# Side-chain substitutions in a nanobody against an Actinoplanes DUF4375 protein

The target is a DUF4375 domain-containing protein from Actinoplanes.

Target sequence: MADRDVLRDVWNRACEDEGTGVGDRHLSALLLVDGMVQNGGPNHAADSCEPGQIAAAAAAARYFGMGDLAALIEELPTAASDSGDENAEDRLSAAYHRLMPDGERLDAAFAARYDAAPEDFDPVES

Starting nanobody, numbered sequentially along the chain: QVQLVESGGGLVQPGGSLRLSCAASGSDIFFKIMGWYRQAPGKQRELVAHINNKGLGFYADSVKGRFTISRDNAKNTVYLQMNSLKPEDTAVYYCNEVTGASGFGFLGGGLEYKSWGQGTQVTVSS

Predicted complex (target, then binder):
Amino acid sequence: MADRDVLRDVWNRACEDEGTGVGDRHLSALLLVDGMVQNGGPNHAADSCEPGQIAAAAAAARYFGMGDLAALIEELPTAASDSGDENAEDRLSAAYHRLMPDGERLDAAFAARYDAAPEDFDPVES
Amino acid sequence: QVQLVESGGGLVQPGGSLRLSCAASGSDIFFKIMGWYRQAPGKQRELVAHINNKGLGFYADSVKGRFTISRDNAKNTVYLQMNSLKPEDTAVYYCNEVTGASGFGFLGGGLEYKSWGQGTQVTVSS
Repeated sequence: MADRDVLRDVWNRACEDEGTGVGDRHLSALLLVDGMVQNGGPNHAADSCEPGQIAAAAAAARYFGMGDLAALIEELPTAASDSGDENAEDRLSAAYHRLMPDGERLDAAFAARYDAAPEDFDPVES
Repeated sequence: QVQLVESGGGLVQPGGSLRLSCAASGSDIFFKIMGWYRQAPGKQRELVAHINNKGLGFYADSVKGRFTISRDNAKNTVYLQMNSLKPEDTAVYYCNEVTGASGFGFLGGGLEYKSWGQGTQVTVSS
């Protein structure tokens, strides 16, 4: 099982968009969109992220074994300010909170994937 | 069980600055959404700012442009830089985890999900 210091360093690198492994790229993509939802809800994410970033985050959620989250991420554009769906923000907020009430699920999914496929991530130098 | 210790408060004149610190121990916080709350005498505790797991901050309208939330995951610490302080900023300031549903972009916000620390008093008085 990977050291928590190693996992923290990989996480921090992903926050800076710096890793090059497939796992690094997925973590960065998911952190962007999940972070926008956690900051300002589905509307904020839909208005702030490009369609390609939404698609990459959904692919990343699947990579981390969170297919339910991936499907929900694909729905985020319906919460955009110009979408015309007045109920999307409330509906997607409730659904997102149910799946991701805090950061624990993402941390666990990341740790599990790192343990299963550490070669998907760039080496961590001391 | 995460222990959170707030510090950095004090007495300052209007227009002054303070930097608050929230040191976490007992568990990592790098994957958590963290927030600063405040409670003035006779008022409910309110969220002032939160920072997502990618390190991006989000703010209440009353503090935008004056307060900056940041995190240093290597030190397991969250900060609140408060500039251009006003008498209405007088309160006890607390840090805690922010659940997804309690962010500024979500309906309903819980303030009682986790235990609270002692807080740090900020007093702005001429």

All the structures and effects on binding described here are computed predictions, with no laboratory measurement behind them.

Design 1. We begin in the binder's CDR2, changing Asn52 to Asp. The asparagine hydrogen-bonds to the backbone of target Gly35 and rests against Gly35 and Asn39. The design ranks about level with the start, so we keep Asn52. The aspartate gives up Gly35 and hydrogen-bonds to Asn39 instead. Elsewhere, binder Leu56 loses its backbone bond to Asn39, while binder Glu97 gains a bond to the backbone of target Gly103 and binder Ala101 meets target Tyr96. These exchanges seem to cancel.

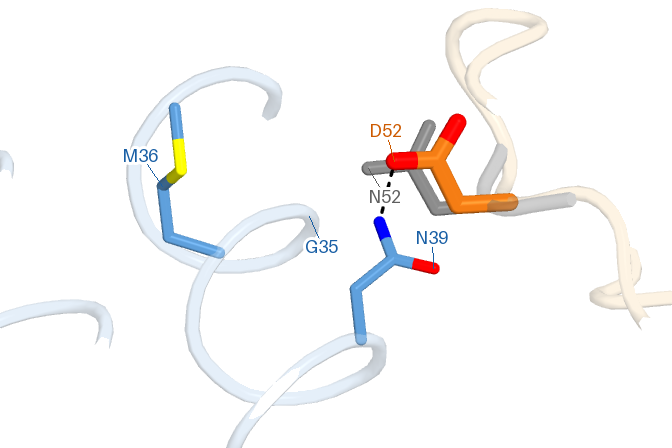
Asn52 to Asp beside target Gly35, Met36 and Asn39, with the old side chain in gray, the new one in orange and target residues in blue. In every panel, a dashed line is a polar contact in that particular model; the discussion ignores those that don't recur across predictions.

Design 2. Next door, we change Asn53 to His. This residue lies against target Trp11 and makes a backbone hydrogen bond to it. The predicted loss is large, and the model no longer places the binder with confidence. Histidine has the same backbone, so the likely trouble is its bulkier ring, which may not fit beside the tryptophan.

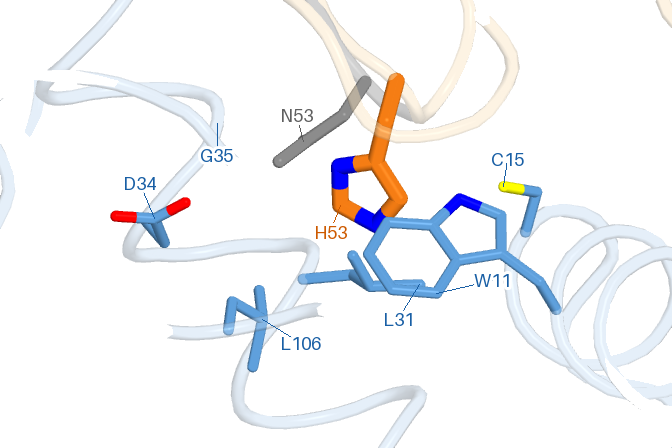
Asn53 to His, with target Trp11, Cys15, Leu31 and Asp34.

Design 3. Here we pair Phe30 to Ile, in CDR1, with Asn53 to Gln. Phe30 packs against target Arg4, Leu7, Arg8 and Trp11, and both binder residues make backbone hydrogen bonds to Trp11. The pair ranks far lower than the start, with no dependable docking. Isoleucine removes a flat aromatic face and glutamine lengthens a compact side chain. Either could disturb the fit around Trp11, and we cannot separate them.

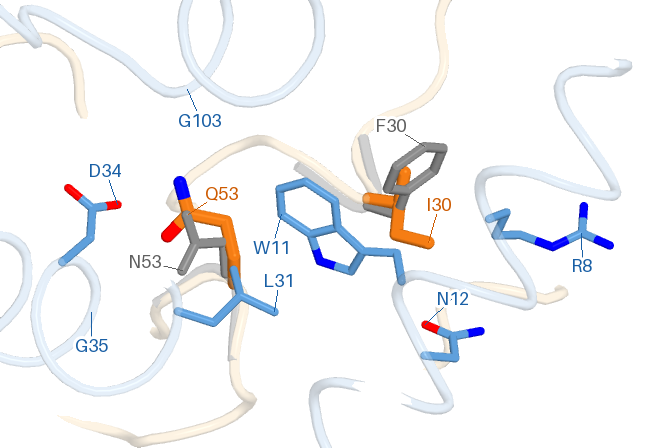
Phe30 to Ile and Asn53 to Gln, with target Arg8, Trp11, Asn12 and Leu31.

Design 4. Now we change Gly57 to Asn, at a CDR2 position that only grazes target Asn39. In silico, it underperforms badly, and the binder's placement becomes uncertain. So slight a contact does not explain the result. Asparagine may favor a different local backbone shape, or put a polar group where it has no partner.

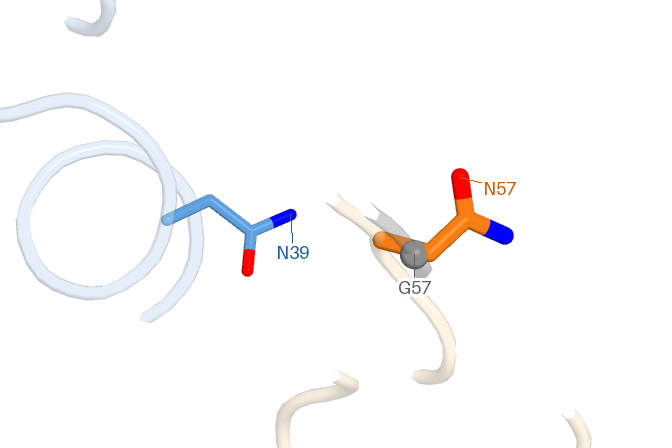
Gly57 to Asn, near target Asn39.

Design 5. Moving to CDR3, we change Phe106 to Leu. The phenylalanine has no lasting contact with the target. The ranking is essentially unchanged, and we stay with the starting sequence. Leucine does settle against target Gly40, but that small contact apparently adds little, and the aromatic ring seems dispensable here.

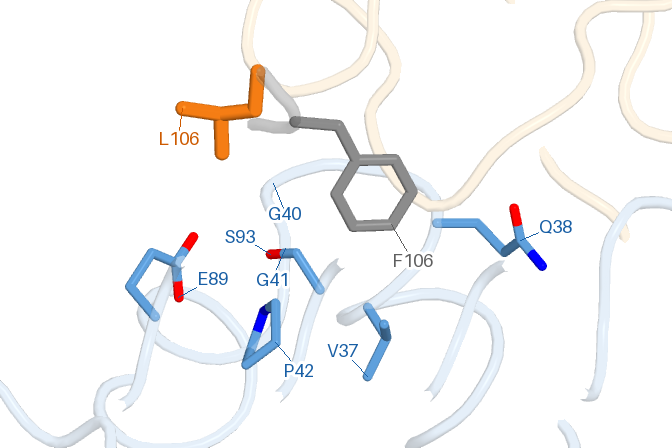
Phe106 to Leu, with target Gln38, Gly40, Gly41 and Pro42.

Design 6. Back in CDR2, we change Phe58 to Trp, where the phenyl ring leans on target Asn39. The modelled interface deteriorates sharply, leaving no trustworthy arrangement of the two chains. Tryptophan preserves aromatic character, but its double ring probably needs more room than this spot offers.

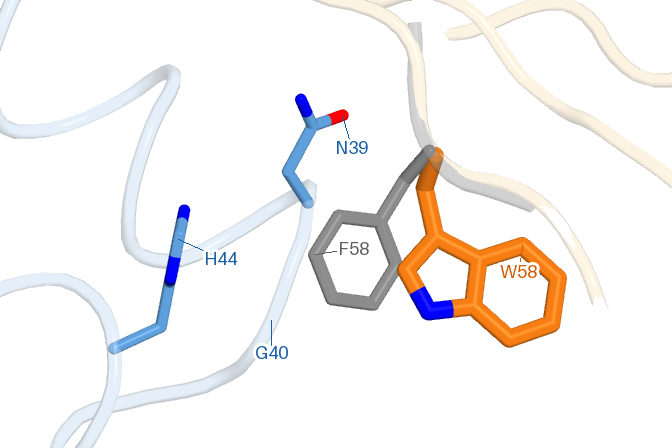
Phe58 to Trp, with target Asn39, Gly40 and His44.

Design 7. In CDR3, we change Ala101 to Pro. The alanine just brushes target His97. This design ranks higher and becomes the best design so far, so Pro101 is carried forward. The proline ring packs against target Tyr96 and His97, supplying nonpolar surface beyond the reach of a methyl group. It may also steady a glycine-rich loop, right beside the backbone hydrogen bond from binder Gly100 to the target's own Pro101.

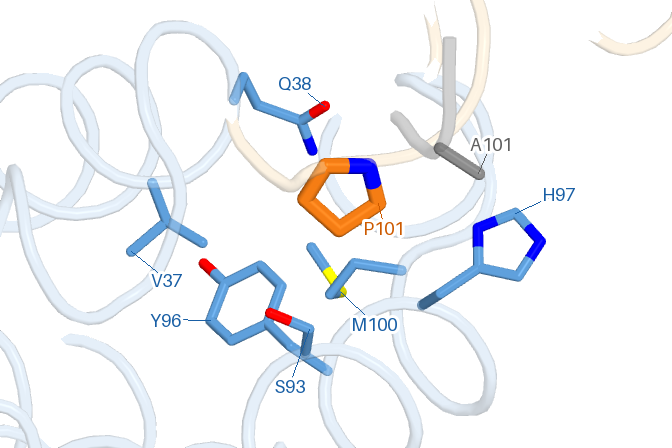
Ala101 to Pro, with target Ser93, Tyr96, His97 and Met100.

Design 8. We return to CDR1 and change Phe31 to Asn. Its ring sits against target Trp11, Gly103, Glu104 and Asp107. Compared with the best design so far, we see a heavy predicted loss and no convincing binding position. Two of those neighbors are acidic, but the ring presumably works by covering the tryptophan and the helix surface at Gly103, which a small polar amide would do poorly.

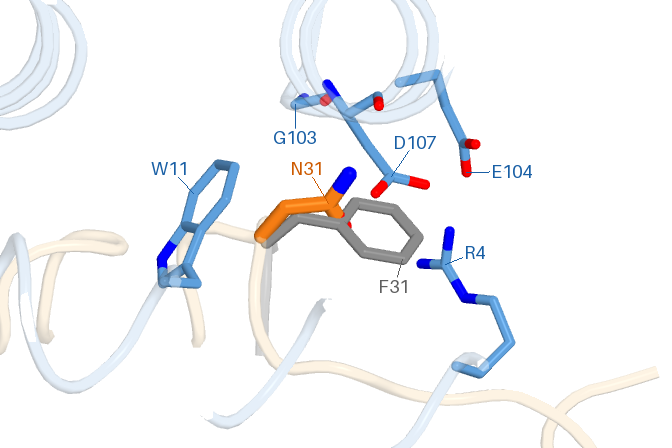
Phe31 to Asn, with target Trp11, Gly103, Glu104 and Asp107.

Design 9. One position earlier, we change Phe30 to Gly. In the best design so far, this ring contacts target Arg4, Arg8 and Trp11, and the backbone bonds to Trp11. The substitution is predicted to destabilize the complex severely, and the model cannot settle on a placement. Glycine probably leaves a gap against the tryptophan and the arginines, and may also loosen the backbone that makes the hydrogen bond.

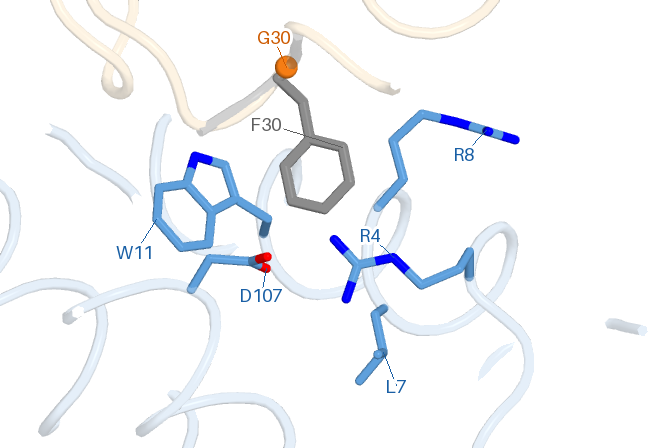
Phe30 to Gly, with target Arg4, Leu7, Arg8 and Trp11.

Design 10. Now we change Phe31 to Leu, again replacing the ring that meets target Trp11, Gly103, Glu104 and Asp107. The design ranks far below the best design so far, without a reliable docked structure. Taken with the asparagine result, this suggests that being hydrophobic is not enough. The site seems to need the size and flat shape of an aromatic ring.

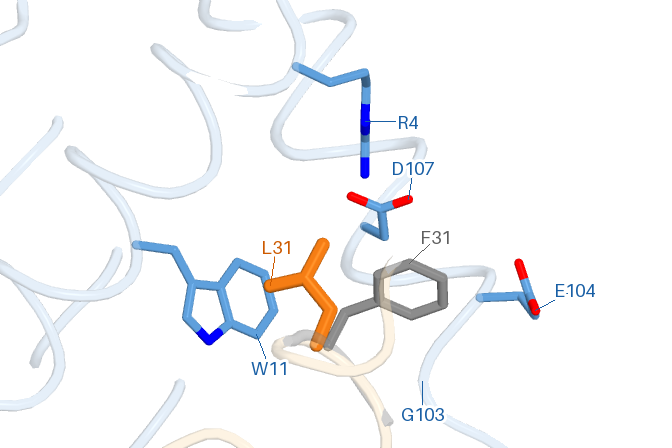
Phe31 to Leu, with target Trp11, Gly103, Glu104 and Asp107.

Design 11. Here we combine Leu56 to Met, in CDR2, with Thr99 to Ser, in CDR3. The leucine lightly touches target Met36 and Asn39, and the threonine lightly touches target Pro101 and Asp102. The modelled interface improves, and both substitutions enter the best design so far. Met56 packs against target Gly35 and Met36, while Ser99 remains as marginal as the threonine was. A flexible, unbranched methionine may lie more closely along that helix, but neither substitution is tested alone, so the credit belongs to the pair.

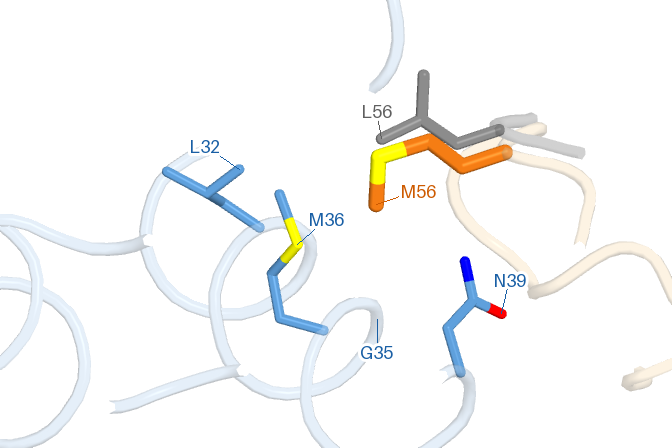
Leu56 to Met, with target Leu32, Gly35, Met36 and Asn39.

Design 12. We change Phe30 to Tyr, adding a hydroxyl to the ring that contacts target Arg4, Arg8 and Trp11. It underperforms in silico, so Phe30 stays. Yet the tyrosine keeps that packing and the backbone bond to Trp11, adds hydrogen bonds to target Arg4 and Asp107, and packs on Asp107 too. The contacts alone do not account for the loss. Perhaps the new bonds fail to repay the cost of stripping water from these polar groups.

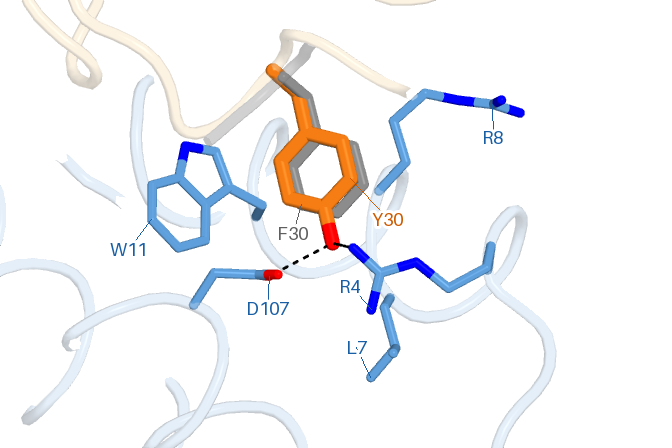
Phe30 to Tyr, with target Arg4, Arg8, Trp11 and Asp107.

Design 13. In CDR3, we change Leu107 to Tyr. The leucine makes no consistent contact with the target. The result is a large predicted loss, and the binder shifts its position. Tyrosine makes no consistent contact either, so the effect is presumably indirect. A bulkier residue might alter how CDR3 folds against the rest of the nanobody.

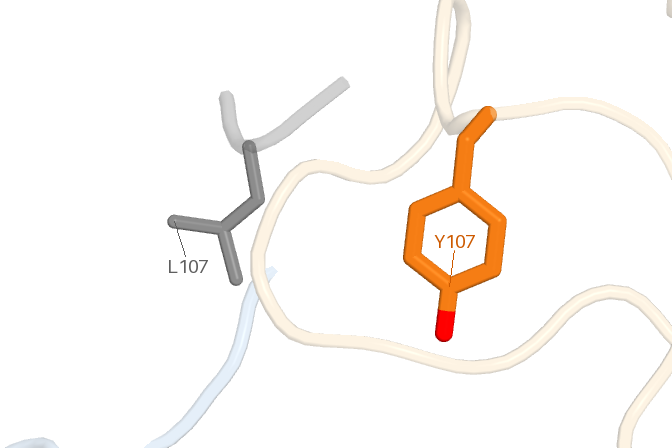
Leu107 to Tyr, with no target residue close enough to be drawn.

Design 14. We revisit CDR2 with Gly57 to Pro, where the glycine barely reaches target Asn39. This outperforms the best design so far in silico, and we carry it forward. The backbone at position 57 now hydrogen-bonds to Asn39, although binder His50 loses its bond to that residue and binder Asn52 no longer packs against Gly35 and Asn39. Given the asparagine result, the position evidently has room for some side chains but is selective. Proline may hold the backbone in a shape that presents its carbonyl to the target.

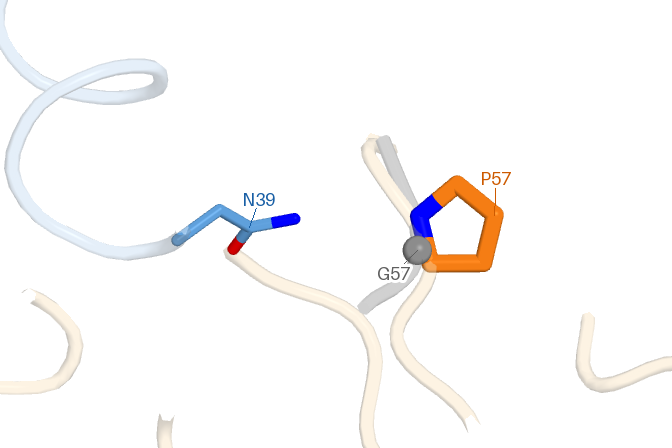
Gly57 to Pro, near target Asn39.

Design 15. Next we change Ser102 to Tyr, in CDR3. The serine hydrogen-bonds to the backbone of target Gln38 and Asn39. The modelled interface deteriorates greatly, and the docking becomes unreliable. Both residues carry a hydroxyl, but serine holds it close to the main chain. Tyrosine puts it beyond a large ring, which probably overshoots those backbone partners and crowds the site.

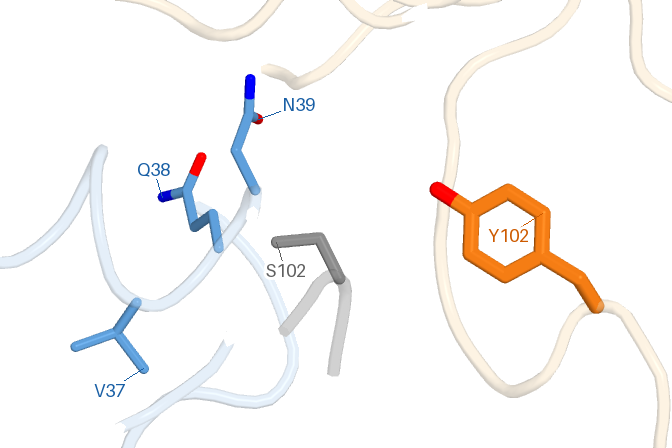
Ser102 to Tyr, with target Val37, Gln38 and Asn39.

Design 16. We pair Phe30 to Tyr with Leu107 to Phe. Phe30 now contacts target Arg4, Leu7, Arg8 and Trp11, while Leu107 still has no regular partner on the target. Together the substitutions rank much lower, and the model finds no secure placement. Tyr30 has already brought a predicted loss by itself, as has another aromatic residue at 107. Both substitutions may therefore contribute, though we cannot say in what proportion.

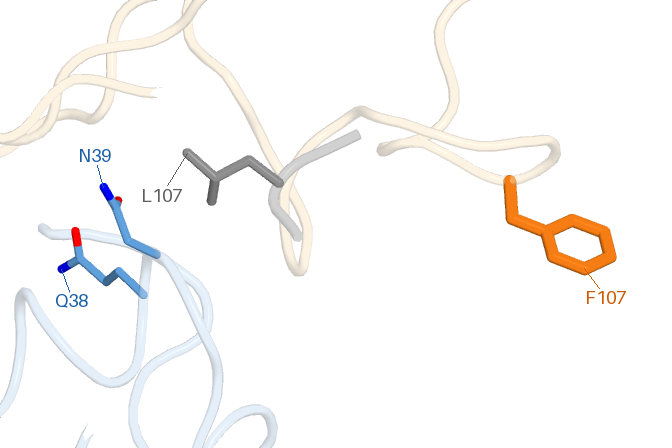
Leu107 to Phe, one of the two substitutions, with target Gln38 and Asn39.

Design 17. We combine Ile33 to Thr, in CDR1, with Val98 to Gly, in CDR3. The isoleucine packs against target Gln38, and the valine has no persistent target contact. The pair is predicted to destabilize the complex strongly, leaving the binder's position in doubt. Threonine offers Gln38 less nonpolar surface, and glycine may loosen the base of CDR3. Either could be responsible.

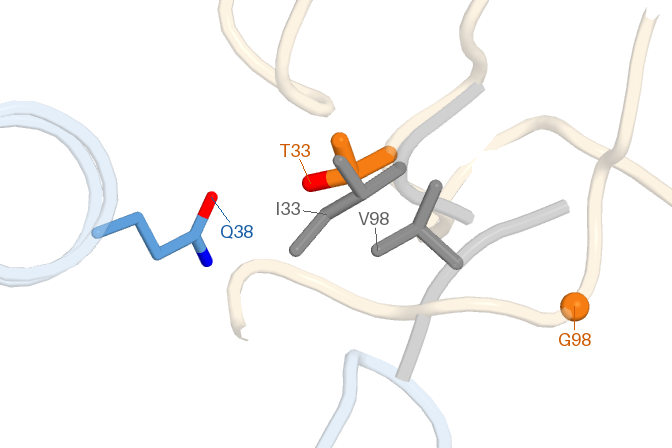
Ile33 to Thr and Val98 to Gly, with target Gln38.

The best design overall is design 14, which carries Leu56 to Met, Gly57 to Pro, Thr99 to Ser and Ala101 to Pro. It ranks far higher than the start, and its interface is predicted with confidence.

Final sequence: QVQLVESGGGLVQPGGSLRLSCAASGSDIFFKIMGWYRQAPGKQRELVAHINNKGMPFYADSVKGRFTISRDNAKNTVYLQMNSLKPEDTAVYYCNEVSGPSGFGFLGGGLEYKSWGQGTQVTVSS

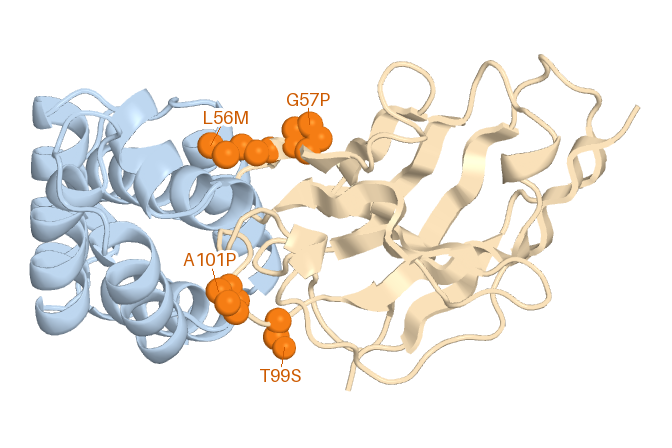
The whole final complex, with the target in pale blue, the binder in pale orange and the side chains that differ from the start as orange spheres.

So what does this target want from a binder? Around target Trp11, the predictions favor phenylalanine at binder positions 30 and 31 and a compact asparagine at 53. Beside these, binder Asp28 and Lys32 form salt bridges with target Arg4 and Glu104, Lys54 hydrogen-bonds to the backbone of target Cys15, and framework Asn73 bonds to target Asn12. Those four are never varied, so their importance is untested.

Along target Gly35 to Asn39, the predictions favor close packing and short hydrogen bonds. Binder Asn52, Ser102 and the backbone of Pro57 supply the bonds, with aspartate tolerated at 52. Binder Ile33 and Met56 supply the packing, with Met56 supported only in company with Ser99. In CDR3, proline is favored at 101 against target His97, between Gly100, which bonds to the target's backbone, and Ser102. Binder Phe104 rests on target Ser93.

The predictions argue against shrinking either CDR1 phenylalanine, adding a hydroxyl at 30, placing asparagine at 57, or putting larger rings at 53, 58, 102 or 107. Overall, they favor keeping the aromatic anchors and refining lightly touching loop positions with side chains that pack more closely or restrain the backbone.